Side-chain requirements of a minibinder against the hydrogenase maturation factor HypA

A methionine at the end of a helix offered a hydrophobic foothold on the target, the hydrogenase maturation factor HypA from Fastidiosibacteraceae. Beside it lay a loop bearing a tyrosine and the open edge of a strand near the C-terminus. A 68-residue minibinder directed at this site was varied by mutation, and each mutant was compared with the parent sequence, meaning the best design up to that point. All structures and binding outcomes described here were predicted computationally rather than measured.

Target sequence: MHEFSLCQSVITIVLDKAKSMGYEAQAVRQIELGVGQLAGVDIESMRFWFPVAAKDTPLVQSILNIAIKPAWAHCLTCTHDYQLSRFYDACPKCQSHDKEILTGQDMLVEKIEFVTSE

Starting binder sequence: NSEEITILIRASTKKEAERVKKRVEKILKKQKKKAKKHIKMEFDVKIFKMKDGSYMVEAIIKEKEVEQ

Predicted starting complex, target first:
């Protein structure tokens, strides 16, 4: 149920943003969620649970769109930046596993689309 | 230390899109004025004509913490 709790968090963020922009929450049509490759999120589980989490909220009619974001690391041994798909991937230049993850560990609401009645 | 969100508002006519743009800019100007001094807020609001003849108002909002 990890992804169910994440869906609830997404809903809270979107409702808060709608309020701050002066829109009724029912006006939200689409939500674009960026999910990092290394975020530990099962995308199909997110898609399954989102309508369940949204059912008794103003976002019941909204659509969740998910974009997967590539992950990048900085090798702490040879300073090479490289893309990785798994935490344990080694630097392709020097084969070191000593790294700092630069991007790809986060889940972020990137876009919210509203539909006006006008 | 920086965050970006895009707010999209679909309007059926260009006239409505222009009203939406002005309203959104007014709201964002107020939010920028209220921003804490360690937060830098920038925004840009544009109108695009969509293939189906409707219009999209796109507000790109960036917030960055000012270090030390």
């Amino acid at each position: 149920m990890h992804e169910f709790s994440l869906c609830q968090s997404v809903i809270t963020i979107v409702l808060d943003k709608a309020k701050s922009m002066g829109y009724e929450a029912q006006a939200v049509r689409q939500i674009e969620l960026g999910v990092g490759q290394l975020a530990g999120v099962d995308i199909e589980s997110m898609r399954f649970w989102f309508p369940v989490a949204a059912k008794d909220t103003p976002l019941v009619q909204s659509i969740l769109n998910i974009a997967i974001k590539p992950a990048w690391a900085h090798c702490l041994t040879c300073t090479h930046d490289y893309q990785l798909s798994r935490f344990y991937d080694a630097c392709p230049k020097c084969q070191s596993h000593d790294k700092e993850i630069l991007t790809g560990q986060d889940m972020l609401v990137e876009k919210i689309e509203f539909v006006t009645s006008e | 230390n920086s965050e970006e969100i895009t707010i999209l508002i679909r309007a059926s006519t260009k006239k409505e899109a222009e009203r939406v743009k002005k309203r959104v800019e007014k709201i964002l100007k107020k939010q920028k004025k209220k921003a804490k001094k360690h937060i830098k807020m920038e925004f840009d609001v544009k109108i695009f004509k969509m293939k189906d003849g409707s219009y999209m108002v796109e507000a790109i909002i960036k917030e960055k913490e000012v270090e030390q």

In the starting model, the binder's first strand paired with the target's strand, with backbone hydrogen bonds running from binder Thr6, Leu8 and Arg10 to target Glu110, Ile112 and Phe114. The intervening binder residues, Ile5, Ile7 and Ile9, covered a surface formed by target Lys17, Tyr23, Ile112 and Phe114. From the binder's helix, Val24, Ile27 and Leu28 gathered around the methionine, target Met21.

1. Arg23Tyr, in the binder's helix, was predicted to impair binding severely. The arginine had formed hydrogen bonds with the backbone of target Gly22 and with target Tyr23, whereas the new ring only rested against the target tyrosine. Aromatic contact was apparently a poor substitute for the polar bonds that a long, flexible donor could make with this loop.

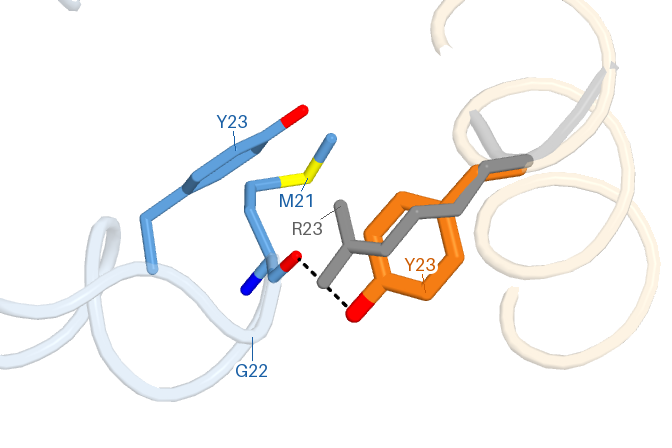
Binder mutation Arg23Tyr is shown beside target Met21, Gly22 and Tyr23, with the old side chain gray, the new one orange and the target residues blue. Throughout, dashed lines are the polar contacts of just the one model drawn; the description keeps to bonds found in a majority of the models.

2. With Arg23Leu, the modelled interface deteriorated sharply. Leucine, which is shorter and has no polar group in its side chain, gave up the bonds to target Gly22 and Tyr23 and found no lasting contact in their place. Together with the tyrosine mutant, this suggested that the position needed reach and hydrogen bonding more than hydrophobic bulk.

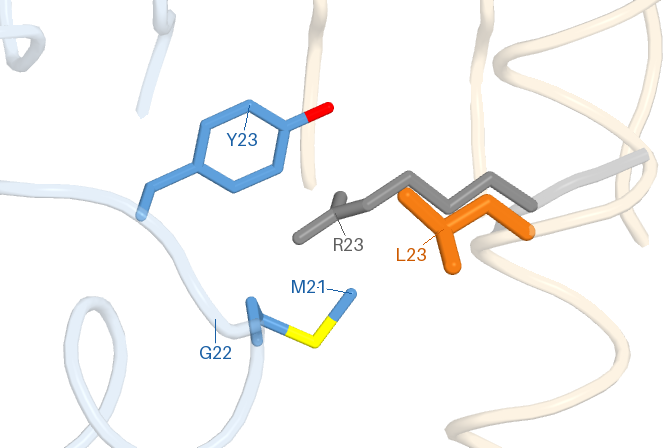
Binder mutation Arg23Leu is shown with target Met21, Gly22 and Tyr23.

3. Leu8Val and Arg10Met, combined in the binder's first strand, were predicted to impair binding greatly. Besides pairing through their backbones, Leu8 had lain against target Glu113 and Arg10 had formed a salt bridge with it. The mutant could not be placed reliably on the target. Loss of the charge pair was a plausible cause, although its effect could not be separated here from that of the shorter valine.

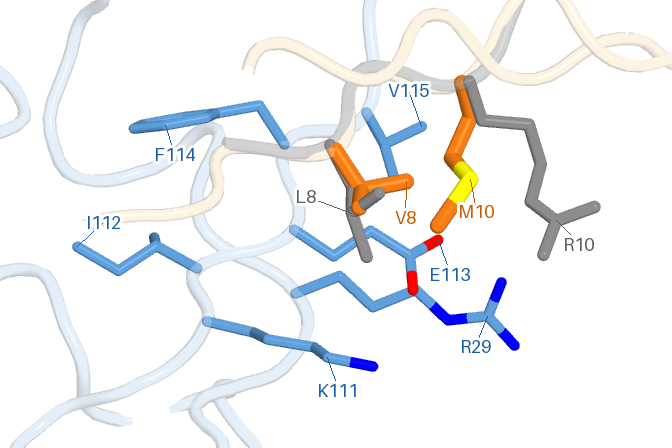
The Leu8Val and Arg10Met mutant is laid onto the parent pose near target Arg29 and Lys111 to Val115.

4. The modelled interface deteriorated when Ser12Ala was paired with Ile61Arg. In the binder's loop, alanine lacked the hydroxyl that had bonded to the backbone of target Glu118. In its third strand, where Ile61 had made no persistent target contact, arginine brought a positive charge close to target Lys17. Binder Ile7 also lost its packing against target Lys17, as did binder Glu16 against target Glu118. The missing bond, the repulsion or both may have been responsible.

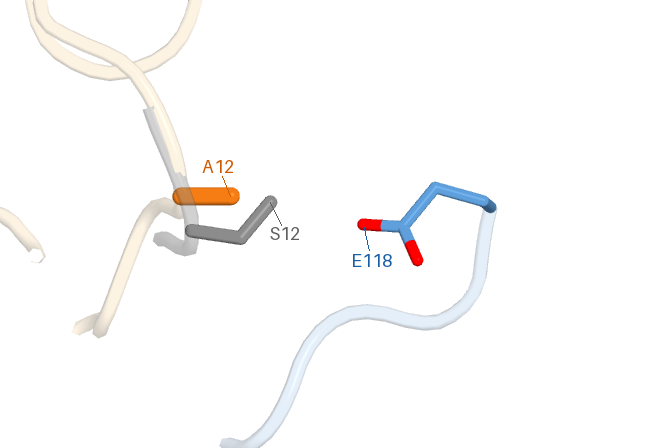
Binder mutation Ser12Ala is shown next to target Glu118.

5. Thr6Glu with Ile9Leu caused a large deterioration of the modelled interface, leaving no dependable bound arrangement. Binder Thr6 had paired with target Glu110 and Ile112 while touching Lys111, and binder Ile9 had sat against target Tyr23 and Phe114. Both mutations removed β-branched residues, which favor strand geometry, so either might have weakened the pairing edge.

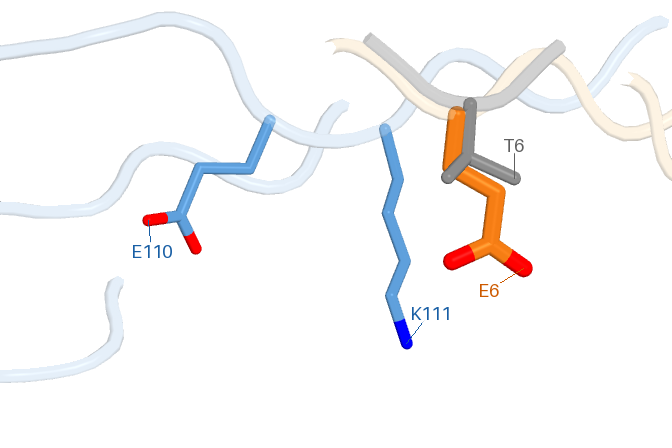
Binder mutation Thr6Glu is shown alongside target Glu110 and Lys111.

6. Ile27Val left predicted binding essentially unchanged. The isoleucine in the binder's helix had packed against target Met21, while valine, smaller by one carbon, only grazed target Ser20 and Met21. Binder Val24 and Leu28 perhaps covered the methionine well enough to compensate. The parent sequence was retained.

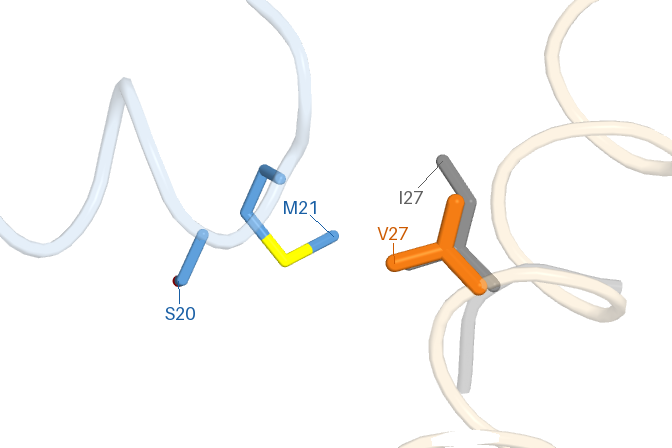
Binder mutation Ile27Val is shown with target Ser20 and Met21.

7. After Ile5Leu, the modelled interface was about as good as before. Leucine kept the contacts with target Lys17 and Ile112 and extended them to Val109, Glu110 and Lys111, but neighbouring binder Ile7 lost its hold on target Lys17. Packing seemed to have been redistributed without net gain, and the mutation was not carried forward.

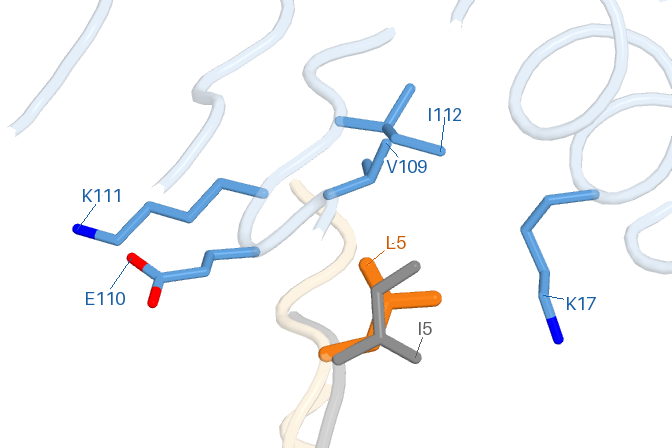
Binder mutation Ile5Leu is shown among target Lys17 and Val109 to Ile112.

8. Leu8Phe together with Ile27Tyr was predicted to impair binding strongly. These mutations placed aromatic rings where aliphatic side chains had met target Glu113 and Met21, respectively. No trustworthy placement of the binder emerged, so crowding at the strand or the helix remained only a possible explanation.

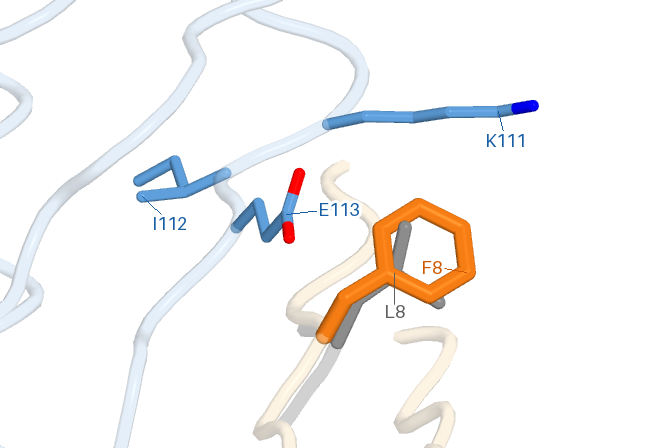
Binder mutation Leu8Phe is shown opposite target Lys111, Ile112 and Glu113.

9. Glu16Arg made no appreciable difference to predicted binding. The glutamate in the binder's helix had rested against target Glu118 despite their like charges, and arginine preserved that contact while removing the mismatch. No salt bridge appeared, and the original repulsion had probably cost little. The parent sequence kept its glutamate.

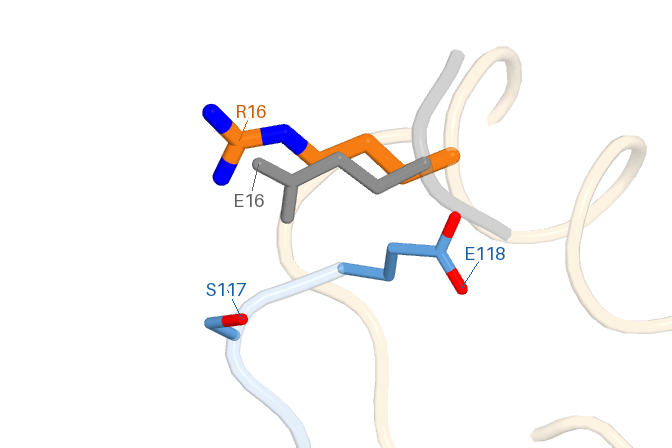
Binder mutation Glu16Arg is shown near target Ser117 and Glu118.

10. With Arg19Thr and Val20Ile, the modelled interface deteriorated greatly, and the binder's position became uncertain. Both original residues had only brushed target Glu118, with binder Val20 also lightly touching target Tyr23. Such faint contacts did not explain so large a loss. Threonine's low helix propensity may have contributed, but neither mutation was examined alone.

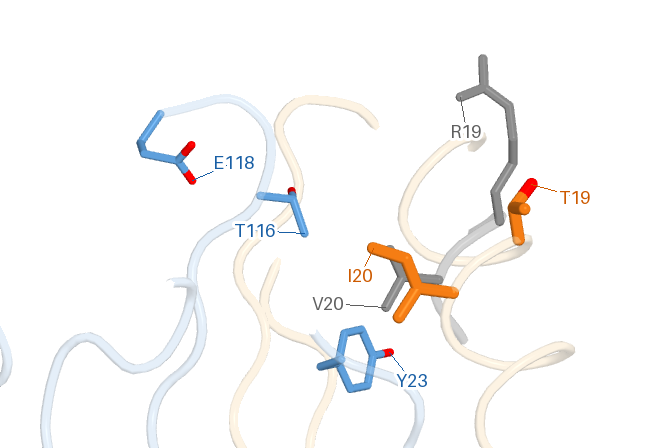
Binder mutations Arg19Thr and Val20Ile are shown with target Tyr23, Thr116 and Glu118.

11. Gln31Glu was predicted to impair binding severely. The glutamine in the binder's helix had formed a hydrogen bond with the backbone of target Ser20, a residue that the glutamate scarcely contacted. The two side chains are nearly identical in shape, but a carboxylate cannot donate a hydrogen bond to a backbone carbonyl, which was the likely reason for the loss.

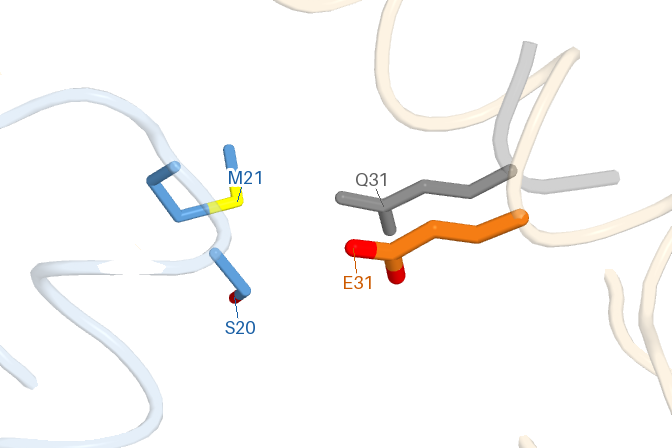
Binder mutation Gln31Glu is shown beside target Ser20 and Met21.

12. Ile5Glu led to a deterioration of the modelled interface. Glutamate still lay against target Lys17 and now formed a salt bridge with it, while binder Arg10 gained backbone pairing with target Thr116. Contact between binder position 5 and target Ile112, however, disappeared. Since leucine had kept that contact and been tolerated, hydrophobic packing appeared to be worth more here than a charge pair.

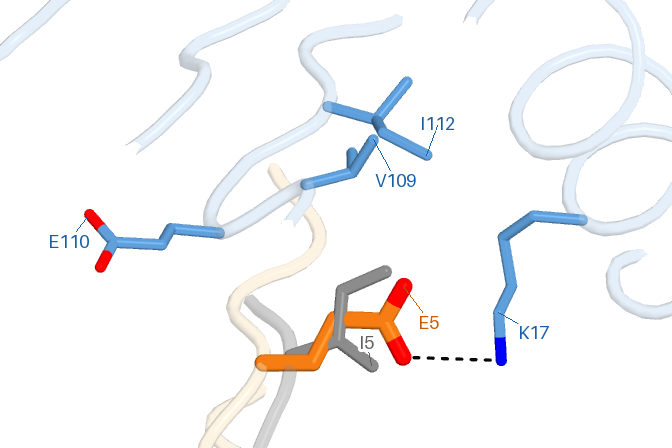
Binder mutation Ile5Glu is shown with target Lys17, Val109, Glu110 and Ile112.

13. Arg10Met on its own was predicted to impair binding. Although close to the like charge of target Arg29, the arginine had formed a salt bridge with target Glu113 and bonded through its backbone to Phe114 and Thr116. The mutant bound in a different arrangement, with methionine against target Lys17, Val109, Glu110 and Ile112 and its backbone paired to Glu110. The salt bridge may therefore have helped to set the alignment of the strands. The heavier loss in mutant 3 suggested that Leu8Val had added a penalty there.

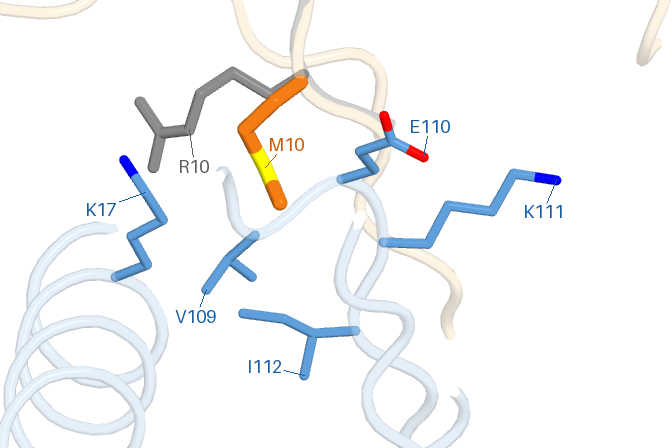
Arg10Met is shown with the parent binder laid onto the new pose, near target Lys17 and Val109 to Ile112.

14. The modelled interface deteriorated drastically under Leu8Ser and Arg23Phe, and no credible docking was obtained. Serine removed most of the side chain that had met target Glu113, and phenylalanine could not reproduce the hydrogen bonds to target Gly22 and Tyr23. Given the earlier replacements of binder Arg23, its loss might have sufficed, leaving the serine's contribution unknown.

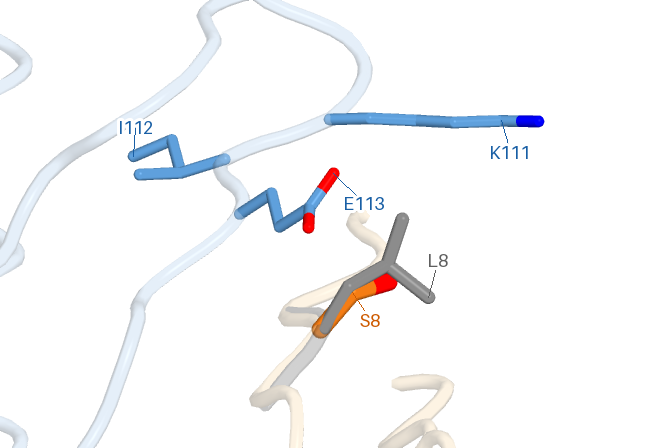
Leu8Ser is shown with the mutant laid onto the parent pose, beside target Lys111, Ile112 and Glu113.

15. For Arg10Gln, a large impairment of binding was predicted. The binder again shifted, with glutamine hydrogen bonding to target Lys17 and pairing through its backbone with target Glu110. Neither a polar nor a hydrophobic neutral residue had preserved the original arrangement, strengthening the inference that a positive charge was needed opposite target Glu113.

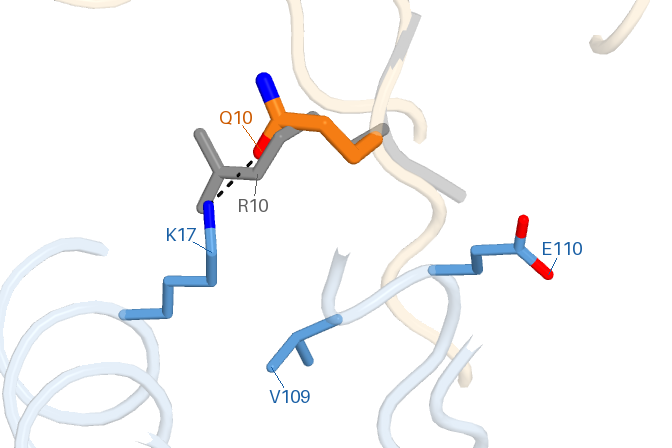
Arg10Gln is shown with the parent binder laid onto the new pose, near target Lys17, Val109 and Glu110.

16. Glu4Asp left the modelled interface much as it was. Near the start of the binder's first strand, glutamate had made only glancing contact with target Val109, and aspartate was similarly marginal beside target Val109 and Glu110. Shortening a peripheral side chain while keeping its charge seemed to matter little, and the starting design remained the parent sequence.

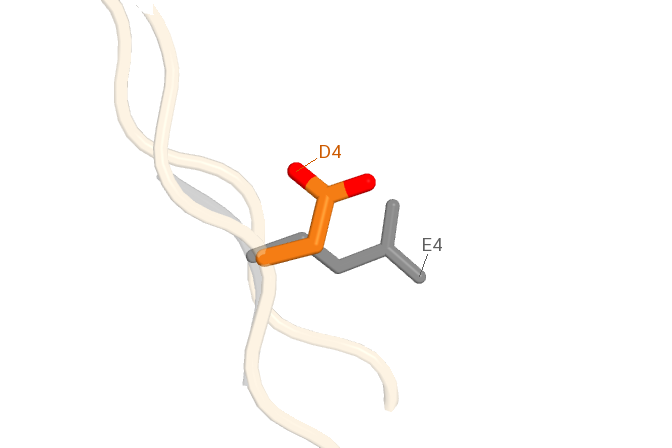
Binder mutation Glu4Asp is shown with no target residue near enough to be drawn.

17. Val20His was predicted to improve binding. Valine had hardly reached target Tyr23 and Glu118 from the binder's helix, whereas histidine both packed against and hydrogen bonded to target Tyr23 and Thr116. In addition, binder Arg19 gained a salt bridge with target Glu118, and binder Val24 came into contact with target Tyr23. The larger, polar ring appeared well suited to spanning the space between the target's loop and strand. This mutant became the parent sequence.

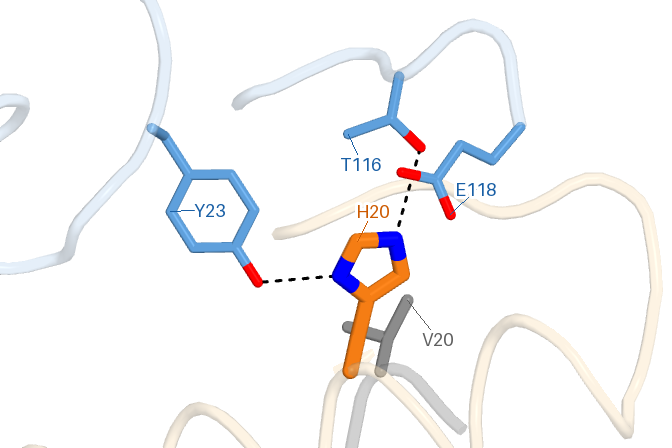
Binder mutation Val20His is shown among target Tyr23, Thr116 and Glu118.

18. When Ser12Pro and Glu16Leu were added, the modelled interface improved. In the new parent sequence, binder Ser12 no longer had a stable target contact, and proline now lay against target Ser117. Leucine kept the contact with target Glu118 without carrying a negative charge. Binder Arg10 gained packing against target Val115 and backbone pairing with Thr116. Binder His20 exchanged its hydrogen bond to target Thr116 for one to the backbone of Glu118, and the salt bridge from binder Arg19 was lost. A stiffer loop or a less acidic helix may have seated the target's tail better, but their effects were not separated. Both mutations were carried forward.

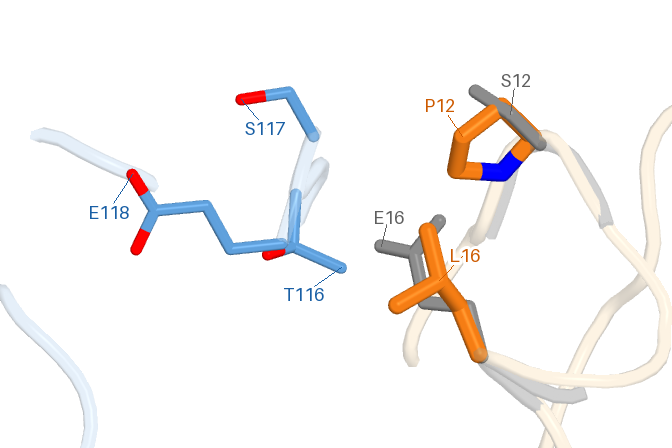
Binder mutations Ser12Pro and Glu16Leu are shown along target Thr116, Ser117 and Glu118.

19. Ala11Ser had little effect on predicted binding. At the end of the binder's first strand, alanine and serine alike only skimmed target Thr116, and the added hydroxyl found no evident partner on the target. The parent sequence was left unaltered.

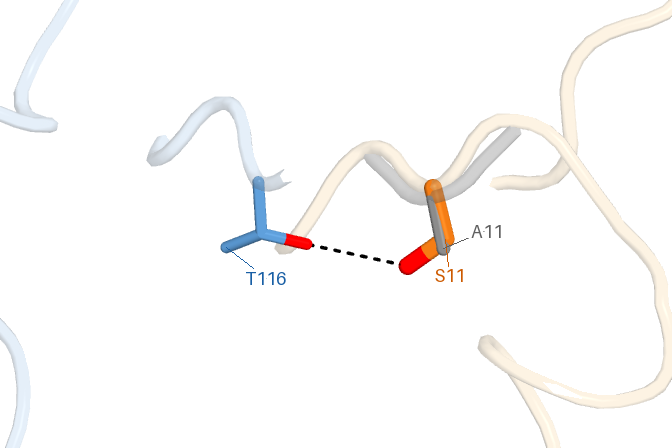
Binder mutation Ala11Ser is shown next to target Thr116.

The best design overall was mutant 18, which carried Ser12Pro, Glu16Leu and Val20His. Its interface was modelled with confidence, and its predicted binding was far better than that of the starting design.

Final binder sequence: NSEEITILIRAPTKKLAERHKKRVEKILKKQKKKAKKHIKMEFDVKIFKMKDGSYMVEAIIKEKEVEQ

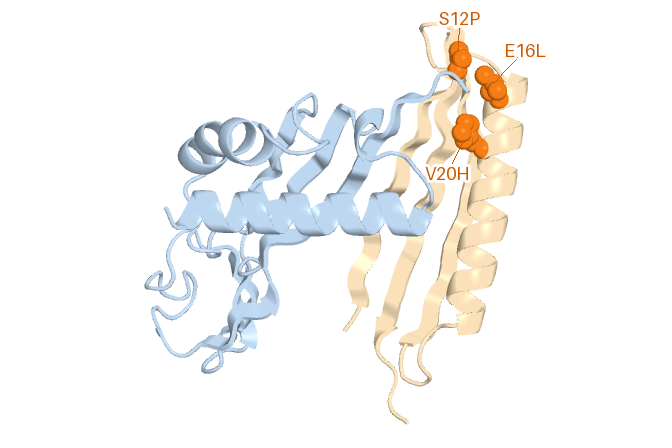
The whole final complex is shown with the target pale blue, the binder pale orange and the side chains that differ from the start as orange spheres.

Taken together, the predictions favored a binder that paired with the target's edge strand through the backbone of positions 6, 8 and 10, with aliphatic side chains at positions 5, 7 and 9 covering the adjacent surface and arginine at position 10 facing target Glu113. On the binder's helix, they favored aliphatic residues at positions 24, 27 and 28 around target Met21, flanked by the hydrogen bond donors Arg23 and Gln31, which reached the backbone of target Gly22 and Ser20. The predicted gains came near the target's C-terminus, from histidine at binder position 20 and from proline at 12 combined with leucine at 16.

The predictions disfavored neutral replacements of binder Arg10, aromatic or aliphatic replacements of binder Arg23, and glutamate at binder positions 5 and 31. Mutations at binder positions 6, 8, 9, 19 and 61, like tyrosine at 27, fared poorly but were examined only in pairs, so the case against each was less certain. Conservative single changes at binder positions 4, 5, 11 and 27 were tolerated without any predicted benefit.